Fitting a Minibinder to Holo-[acyl-carrier-protein] Synthase

A surface that mixes aromatic rings with charged side chains poses a double problem: a binder must cover the nonpolar atoms while leaving the charges either paired or in water. Bacterial holo-[acyl-carrier-protein] synthase presents such a surface to the 68-residue helical minibinder examined here. All structures and binding outcomes below are computed rather than measured.

Target sequence: MTLGIGNDIIEIERIQANIKKYGQRFLNRVFTKNEQIYCLNRKMPALHLAGRFAAKEAVVKALGTGFSQGISWLDVEILNDANGKPYVSISPLLTQLFASPKLLISISHCHHYATAFAVWSS

Starting binder and first lead: SRREINLEKLINAALEVAIAVELGGSEEEKARAMDAFREALKEVDESDYDEHIKEALRYYLFWERQRQ

A model of the two together, with the target as the first chain:
Amino acid sequence: MTLGIGNDIIEIERIQANIKKYGQRFLNRVFTKNEQIYCLNRKMPALHLAGRFAAKEAVVKALGTGFSQGISWLDVEILNDANGKPYVSISPLLTQLFASPKLLISISHCHHYATAFAVWSS
Amino acid sequence: SRREINLEKLINAALEVAIAVELGGSEEEKARAMDAFREALKEVDESDYDEHIKEALRYYLFWERQRQ
């Protein structure tokens, strides 16, 4: 059963601009070390970071909270499985708040935009 | 020092304003970032503002005016 859905779309250039302005402060505020290592080792780091940003937003929209109630970007981690497929790892806070939610995501991008979709299922 | 701690809080609050305003934050996310920025602003002398704090201040003043 679907308990919630969320999506997000973002201009990759806006992610790039925030990296330029704030550097490591922005990266550390929004992305885990694992996410930074993965994305910064890719050909187009801003593209991959934008996809993860959109995915984090999509997840908290699907949960119905947004980044509120003590929930931050770091409570949602976007990782890749052995086949390269993105998946969500959530913090102990979110695990407890939502009783170990099952979350599915999909990420797409083009030259200018990254988008993500999230499903909270039972 | 206390001064350095307060300035760090203000820099981080300015970043939150930038994320909420420039990266498509909801009205609730914007309001939260602006409230945190207002509180942090009280503890820092304006002689310590860098260009990013000043940019966030411009966002804040525009946002405050829209609430009137």
């Amino acid at each position: 059963m679907t308990l919630g859905i969320g999506n997000d779309i973002i201009e990759i250039e806006r992610i790039q601009a925030n990296i330029k302005k704030y550097g490591q402060r922005f990266l550390n505020r929004v992305f885990t070390k694992n996410e930074q290592i993965y994305c910064l080792n890719r050909k187009m780091p801003a593209l991959h970071l934008a996809g993860r940003f959109a995915a984090k937003e999509a997840v908290v929209k699907a949960l119905g909270t947004g980044f509120s109630q003590g929930i931050s970007w770091l409570d949602v981690e976007i990782l890749n499985d052995a086949n390269g497929k993105p998946y969500v790892s959530i913090s102990p806070l979110l695990t407890q708040l939502f009783a170990s939610p099952k979350l599915l995501i999909s990420i797409s991008h083009c030259h200018h935009y990254a988008t993500a979709f999230a499903v909270w299922s039972s | 020092s206390r001064r350095e701690i307060n300035l760090e809080k203000l820099i981080n609050a300015a970043l939150e304003v930038a994320i909420a305003v420039e990266l498509g934050g909801s009205e609730e996310e914007k309001a939260r970032a602006m409230d945190a920025f207002r509180e942090a602003l009280k503890e820092v002398d304006e002689s310590d503002y860098d260009e990013h704090i000043k940019e966030a201040l411009r966002y804040y003043l525009f946002w405050e005016r829209q609430r009137q």

Our model suggests that Glu16→Asp greatly enhances recognition of the target. In binder helix 1, glutamate lies against target Arg29 and forms a salt bridge with it. Aspartate, one methylene shorter, keeps just the bridge. Elsewhere, binder Asn12 now meets Arg29 and binder Glu55 hydrogen-bonds to target Tyr22, while binder Leu15 leaves target Phe26. The shorter link may seat the helix better. This variant becomes the current lead.

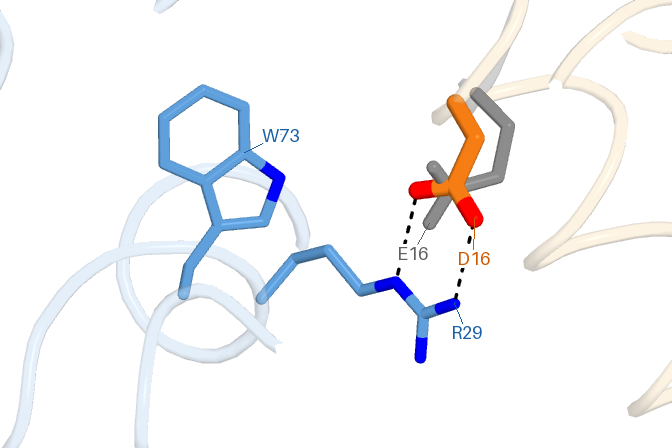
Glu16→Asp with target Arg29 and Trp73, showing the old side chain in gray, the new in orange and target residues in blue. The close-ups each come from a single predicted structure, whose polar contacts are dashed; the text goes by what most predictions agree on, which may be fewer bonds.

Leu15→Arg is predicted to weaken binding sharply. The helix 1 leucine nestles among target Tyr22, Arg25 and Arg29. With arginine the binder sits differently, and the new side chain pairs with target Asp8 and Glu57, touches Phe53 and approaches the positive Lys61. These salt bridges seem a poor exchange for the original nonpolar fit.

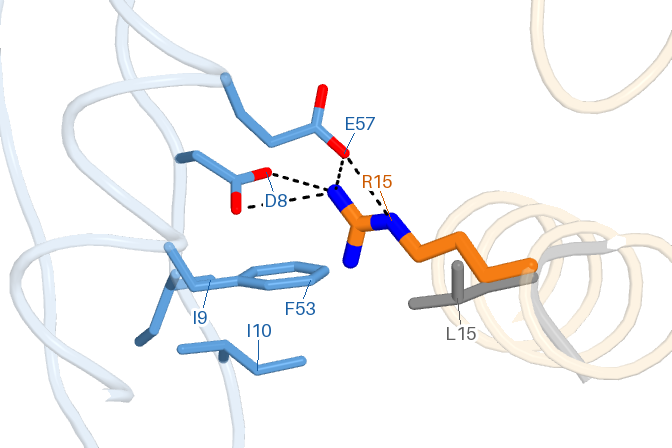
Leu15→Arg with target Asp8, Phe53 and Glu57, the old binder superimposed on the new pose.

With Glu55→Trp, predicted binding is diminished. In helix 3, glutamate offers a salt bridge to target Lys21 and a hydrogen bond to Tyr22. Tryptophan rests against both but makes neither bond, and binder Asn12 loses contact with target Arg29. Polar pairing appears to be worth more here than bulk.

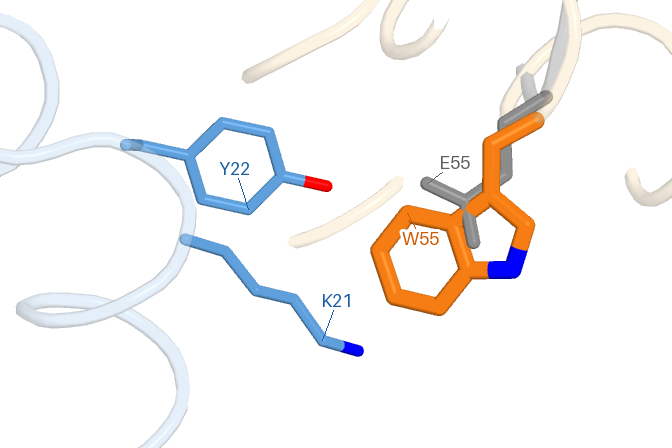
Glu55→Trp with target Lys21 and Tyr22.

The Asn12→Ser variant is assessed next, and its modelled binding is weaker than the current lead's. Asparagine reaches from helix 1 to target Arg29, whereas serine, probably too short, finds no lasting partner. Binder Leu15 regains target Phe26, but binder Ile19 parts from target Phe53, and binder Glu55 loses its hydrogen bond to target Tyr22.

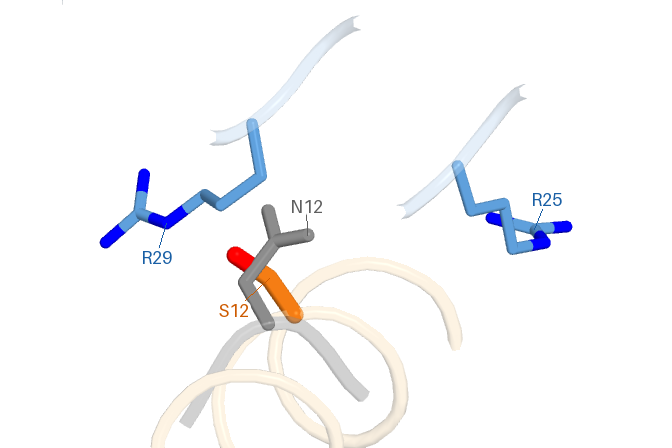
Asn12→Ser with target Arg25 and Arg29.

Against the current lead, Asn12→Tyr + Leu15→Trp + Glu29→Asn + Tyr59→Asp is computed to be far weaker. In the lead, Asn12 and Leu15 both contact target Arg29, Glu29 of helix 2 sits near the similarly charged target Glu57, and Tyr59 of helix 3 grazes target Lys21. The variant cannot be placed reliably. Two large rings may crowd helix 1, but no single replacement can be blamed.

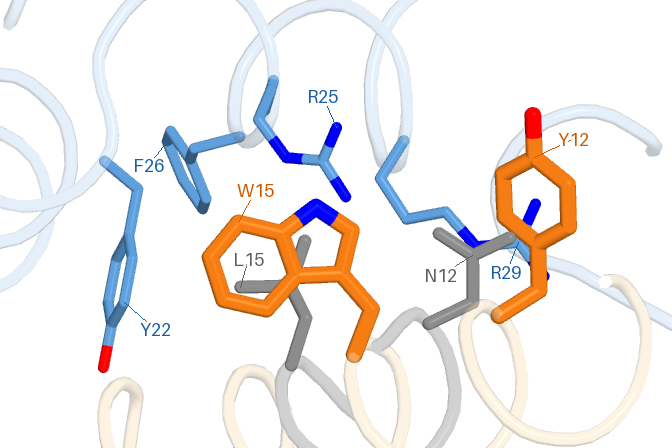
Leu15→Trp + Asn12→Tyr with target Tyr22, Arg25, Phe26 and Arg29.

Our model suggests that Arg32→Lys has little effect on recognition. From helix 2, arginine hydrogen-bonds to the backbone of target Phe67 and leans on Ser68 in the same loop. Lysine keeps the hydrogen bond, which may suffice in this lead.

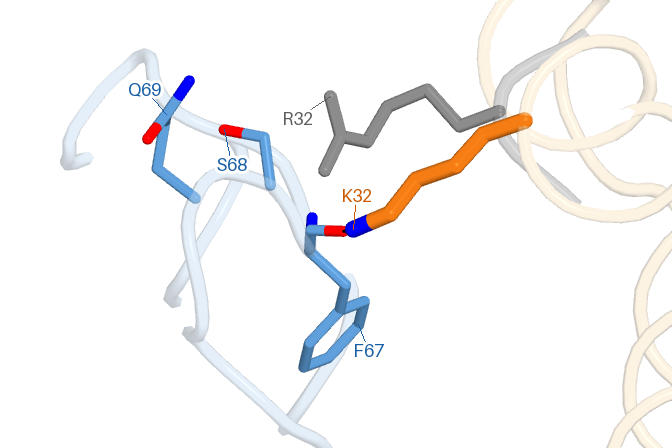
Arg32→Lys with target Phe67, Ser68 and Gln69.

Arg32→Met leaves predicted binding essentially unchanged. Methionine makes the opposite trade, giving up the hydrogen bond but staying against target Ser68. Either hold on the loop seems adequate here, and the current lead keeps arginine.

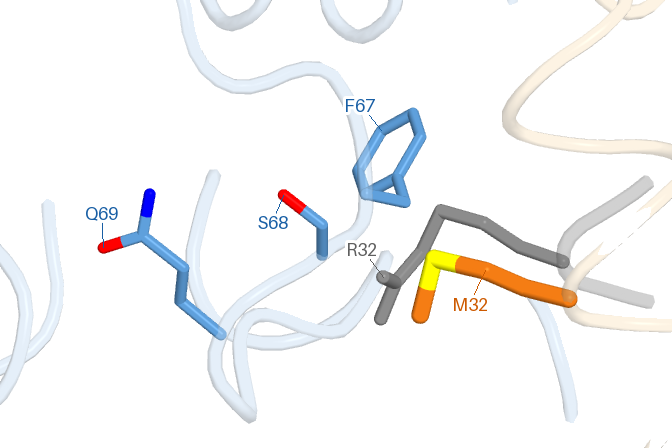
Arg32→Met with target Phe67, Ser68 and Gln69.

With Ile11→Lys, predicted binding is enhanced. Both side chains extend from helix 1 to lie along target Arg25, and lysine also brings a positive charge close to it. That would ordinarily be unfavorable, so the contacts do not explain the gain. Lys11 joins Asp16 in the current lead.

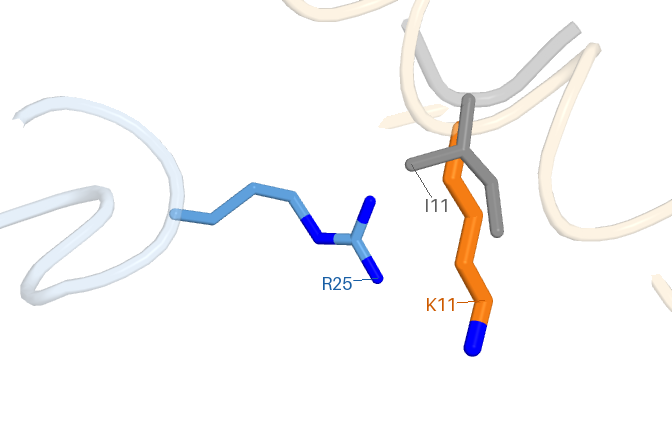
Ile11→Lys with target Arg25.

For the Glu22→Phe variant, modelled binding is weaker than that of the current lead. This helix 1 glutamate hydrogen-bonds to target Asn18 and forms a salt bridge with Lys21. Phenylalanine preserves a backbone hydrogen bond to target Arg14 and settles against Arg14 and Ala17, but this apparently fails to repay the lost polar bonds.

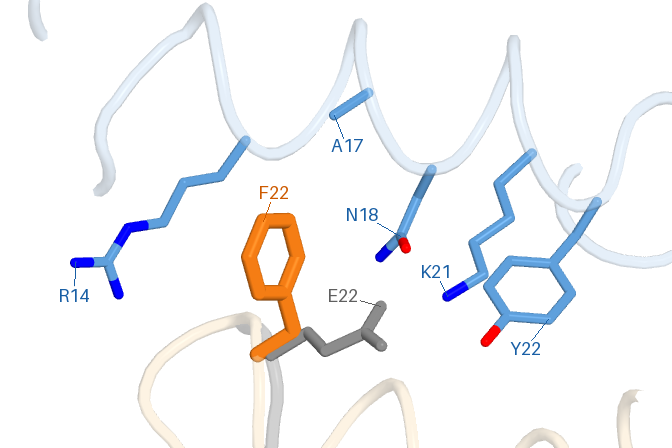
Glu22→Phe with target Arg14, Ala17, Asn18 and Lys21.

Compared with the current lead, Asn12→Gln is predicted to bind far more weakly. Asparagine here hydrogen-bonds to target Arg25 while touching Arg29, whereas glutamine yields no dependable arrangement of the complex. Since the amide is retained, and the smaller serine also fares worse, the position probably demands a particular reach.

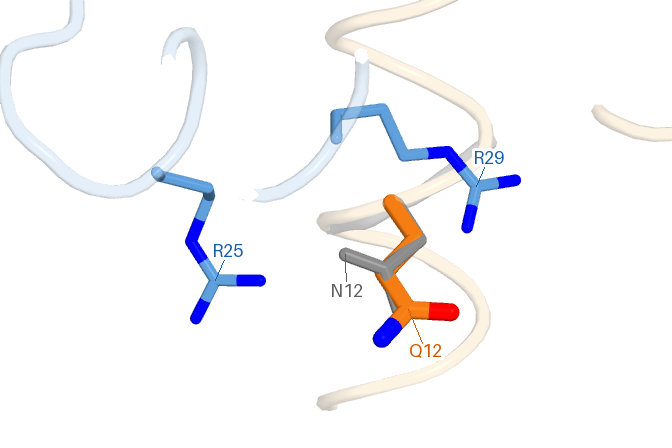
Asn12→Gln, superimposed on the earlier pose, with target Arg25 and Arg29.

Our model suggests that His52→Arg severely hinders recognition. The histidine ring in helix 3 lies against target Lys21 and Tyr22. With arginine the binder's position is uncertain, so repulsion from Lys21 and loss of the compact ring are only possible explanations.

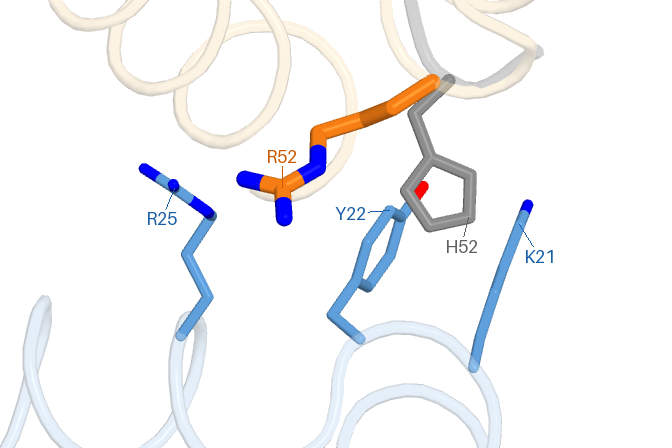
His52→Arg, superimposed on the earlier pose, with target Lys21, Tyr22 and Arg25.

Ile19→Trp + Glu22→Ile + Arg32→Tyr + His52→Thr is expected to weaken binding greatly. In the current lead, Ile19 of helix 1 fits against target Phe26, Phe53 and Trp73, while the other three residues hold the target's Lys21 region and Phe67 loop. No convincing complex emerges for the variant. Overfilling the aromatic patch and removing the salt bridge of binder Glu22 are plausible causes, but the effects cannot be separated.

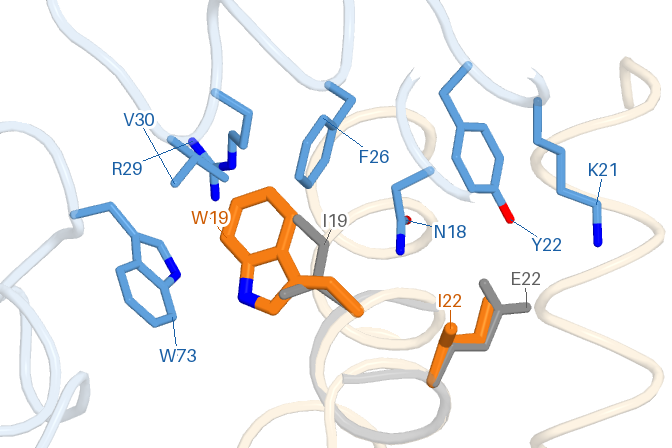
Ile19→Trp + Glu22→Ile with target Asn18, Lys21, Phe26 and Trp73.

With Arg32→Lys, now made in the lead carrying Lys11, predicted binding is greatly diminished. Lysine loses arginine's hydrogen bond to the target Phe67 backbone and its contact with Ser68, and merely brushes Phe67 and Ile71. The same replacement is neutral alongside binder Ile11, and the contacts do not reveal why the bond survives only there. Tolerance in one sequence need not transfer to another.

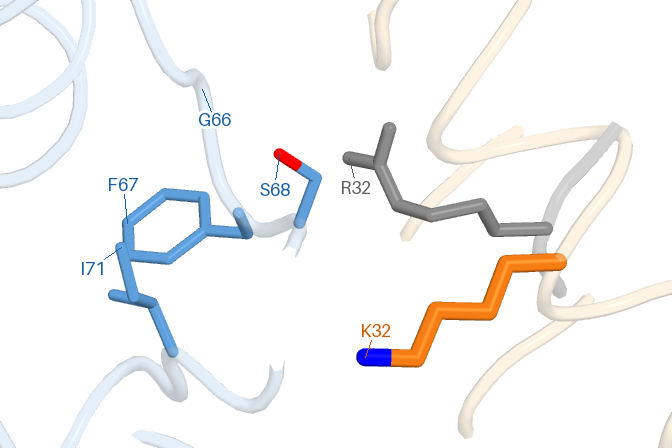
Arg32→Lys with target Gly66, Phe67, Ser68 and Ile71.

The next variant is Ala20→Arg + Arg32→Tyr + Glu43→Asn + Glu46→Pro, and its modelled binding is stronger than the current lead's. Where alanine has no stable partner, Arg20 reaches from helix 1 to form a salt bridge with target Glu57. Tyr32 lies along target Ser68 and Gln69 and hydrogen-bonds to the backbone of Gly70 instead of Phe67. Binder Glu29 now engages target Gly66 and the Phe67 backbone, and binder Glu22 gains a hydrogen bond to target Tyr22.

Binder positions 43, in helix 2, and 46, in a loop, make no persistent target contact before or after. Arg20 and Tyr32 thus offer the more visible explanation, although no variant isolates either. All four replacements pass into the current lead.

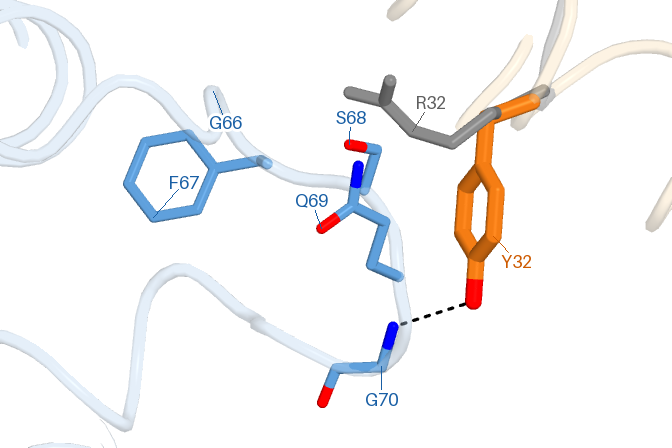
Arg32→Tyr with target Gly66 through Gly70.

Against the current lead, Ala18→Met is computed to be about equivalent. Both helix 1 residues touch target Tyr22, but with methionine, binder Glu22 and Glu55 lose their hydrogen bonds to that tyrosine. Any benefit from the larger side chain may be offset, and alanine stays.

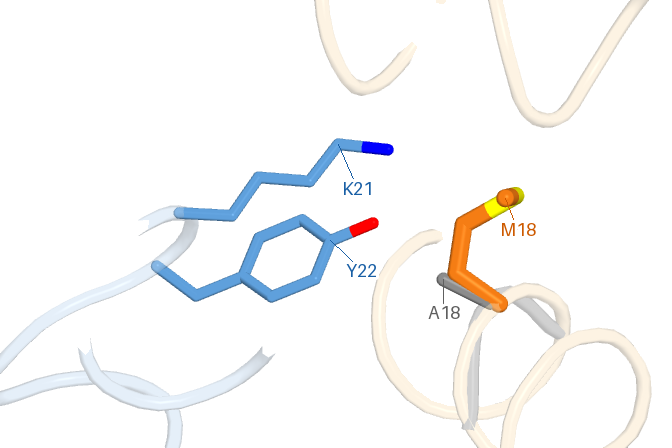
Ala18→Met with target Lys21 and Tyr22.

Our model suggests that Asn12→Tyr + Glu22→Tyr + Gly24→Glu + His52→Tyr strongly hinders recognition. The variant has no trustworthy placement. It replaces the polar side chains at binder positions 12 and 22, enlarges the ring beside target Tyr22, and puts an acid where a loop glycine skims target Glu57. Any of these could contribute.

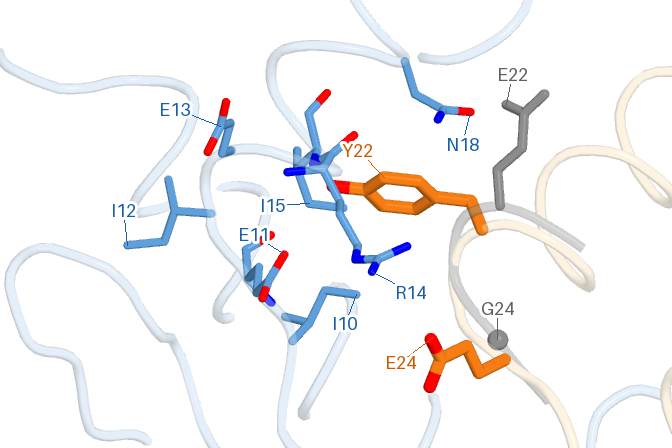
Glu22→Tyr + Gly24→Glu, superimposed on the earlier pose, with target Ile10 through Ile15 and Asn18.

Lys11→Asp is predicted to weaken binding. Aspartate exchanges lysine's contact along target Arg25 for a salt bridge, but binder Glu8 loses its own bridge to that arginine. The two acids may compete, and aspartate offers less nonpolar surface than lysine or isoleucine.

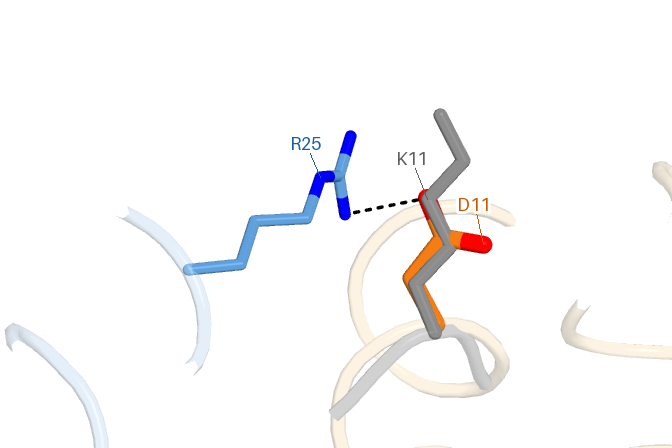
Lys11→Asp with target Arg25.

The best design overall therefore carries Ile11→Lys + Glu16→Asp + Ala20→Arg + Arg32→Tyr + Glu43→Asn + Glu46→Pro. Its interface is modelled with confidence, and it is predicted to bind far better than the start.

Final sequence: SRREINLEKLKNAALDVAIRVELGGSEEEKAYAMDAFREALKNVDPSDYDEHIKEALRYYLFWERQRQ

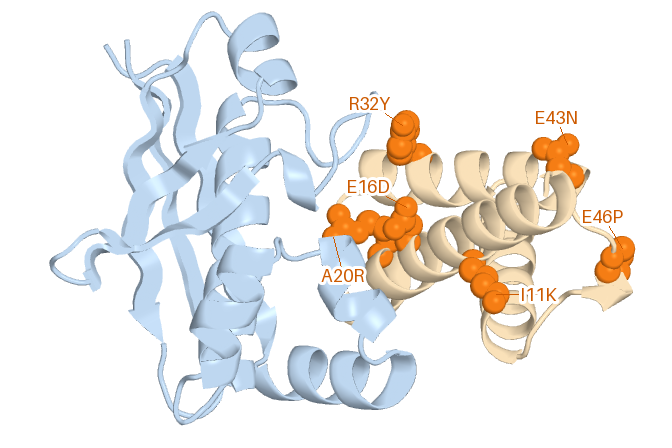
The final complex, with the target in pale blue, the binder in pale orange and side chains that differ from the start as orange spheres.

For this target, the predictions favor a binder whose first helix supplies an aliphatic center: Leu15 against target Tyr22 and nearby arginines, and Ile19 and Leu23 against target Phe26 and Phe53. Around it they favor polar side chains of suitable length, with Asp16 and Asn12 facing target Arg29, Glu8 facing Arg25, and Glu22 and Glu55 facing Lys21. Binder position 11 does best with lysine, and position 52 prefers histidine to arginine. Arg20 opposite target Glu57 and Tyr32 on the target loop are favored as part of a group.

The predictions argue against putting arginine at binder position 15, trading the acids at 22 or 55 for aromatic rings, changing the reach of Asn12, or placing an acid at 11 beside Glu8. Even a conservative replacement, such as lysine for arginine at 32, needs reassessing whenever the surrounding sequence changes.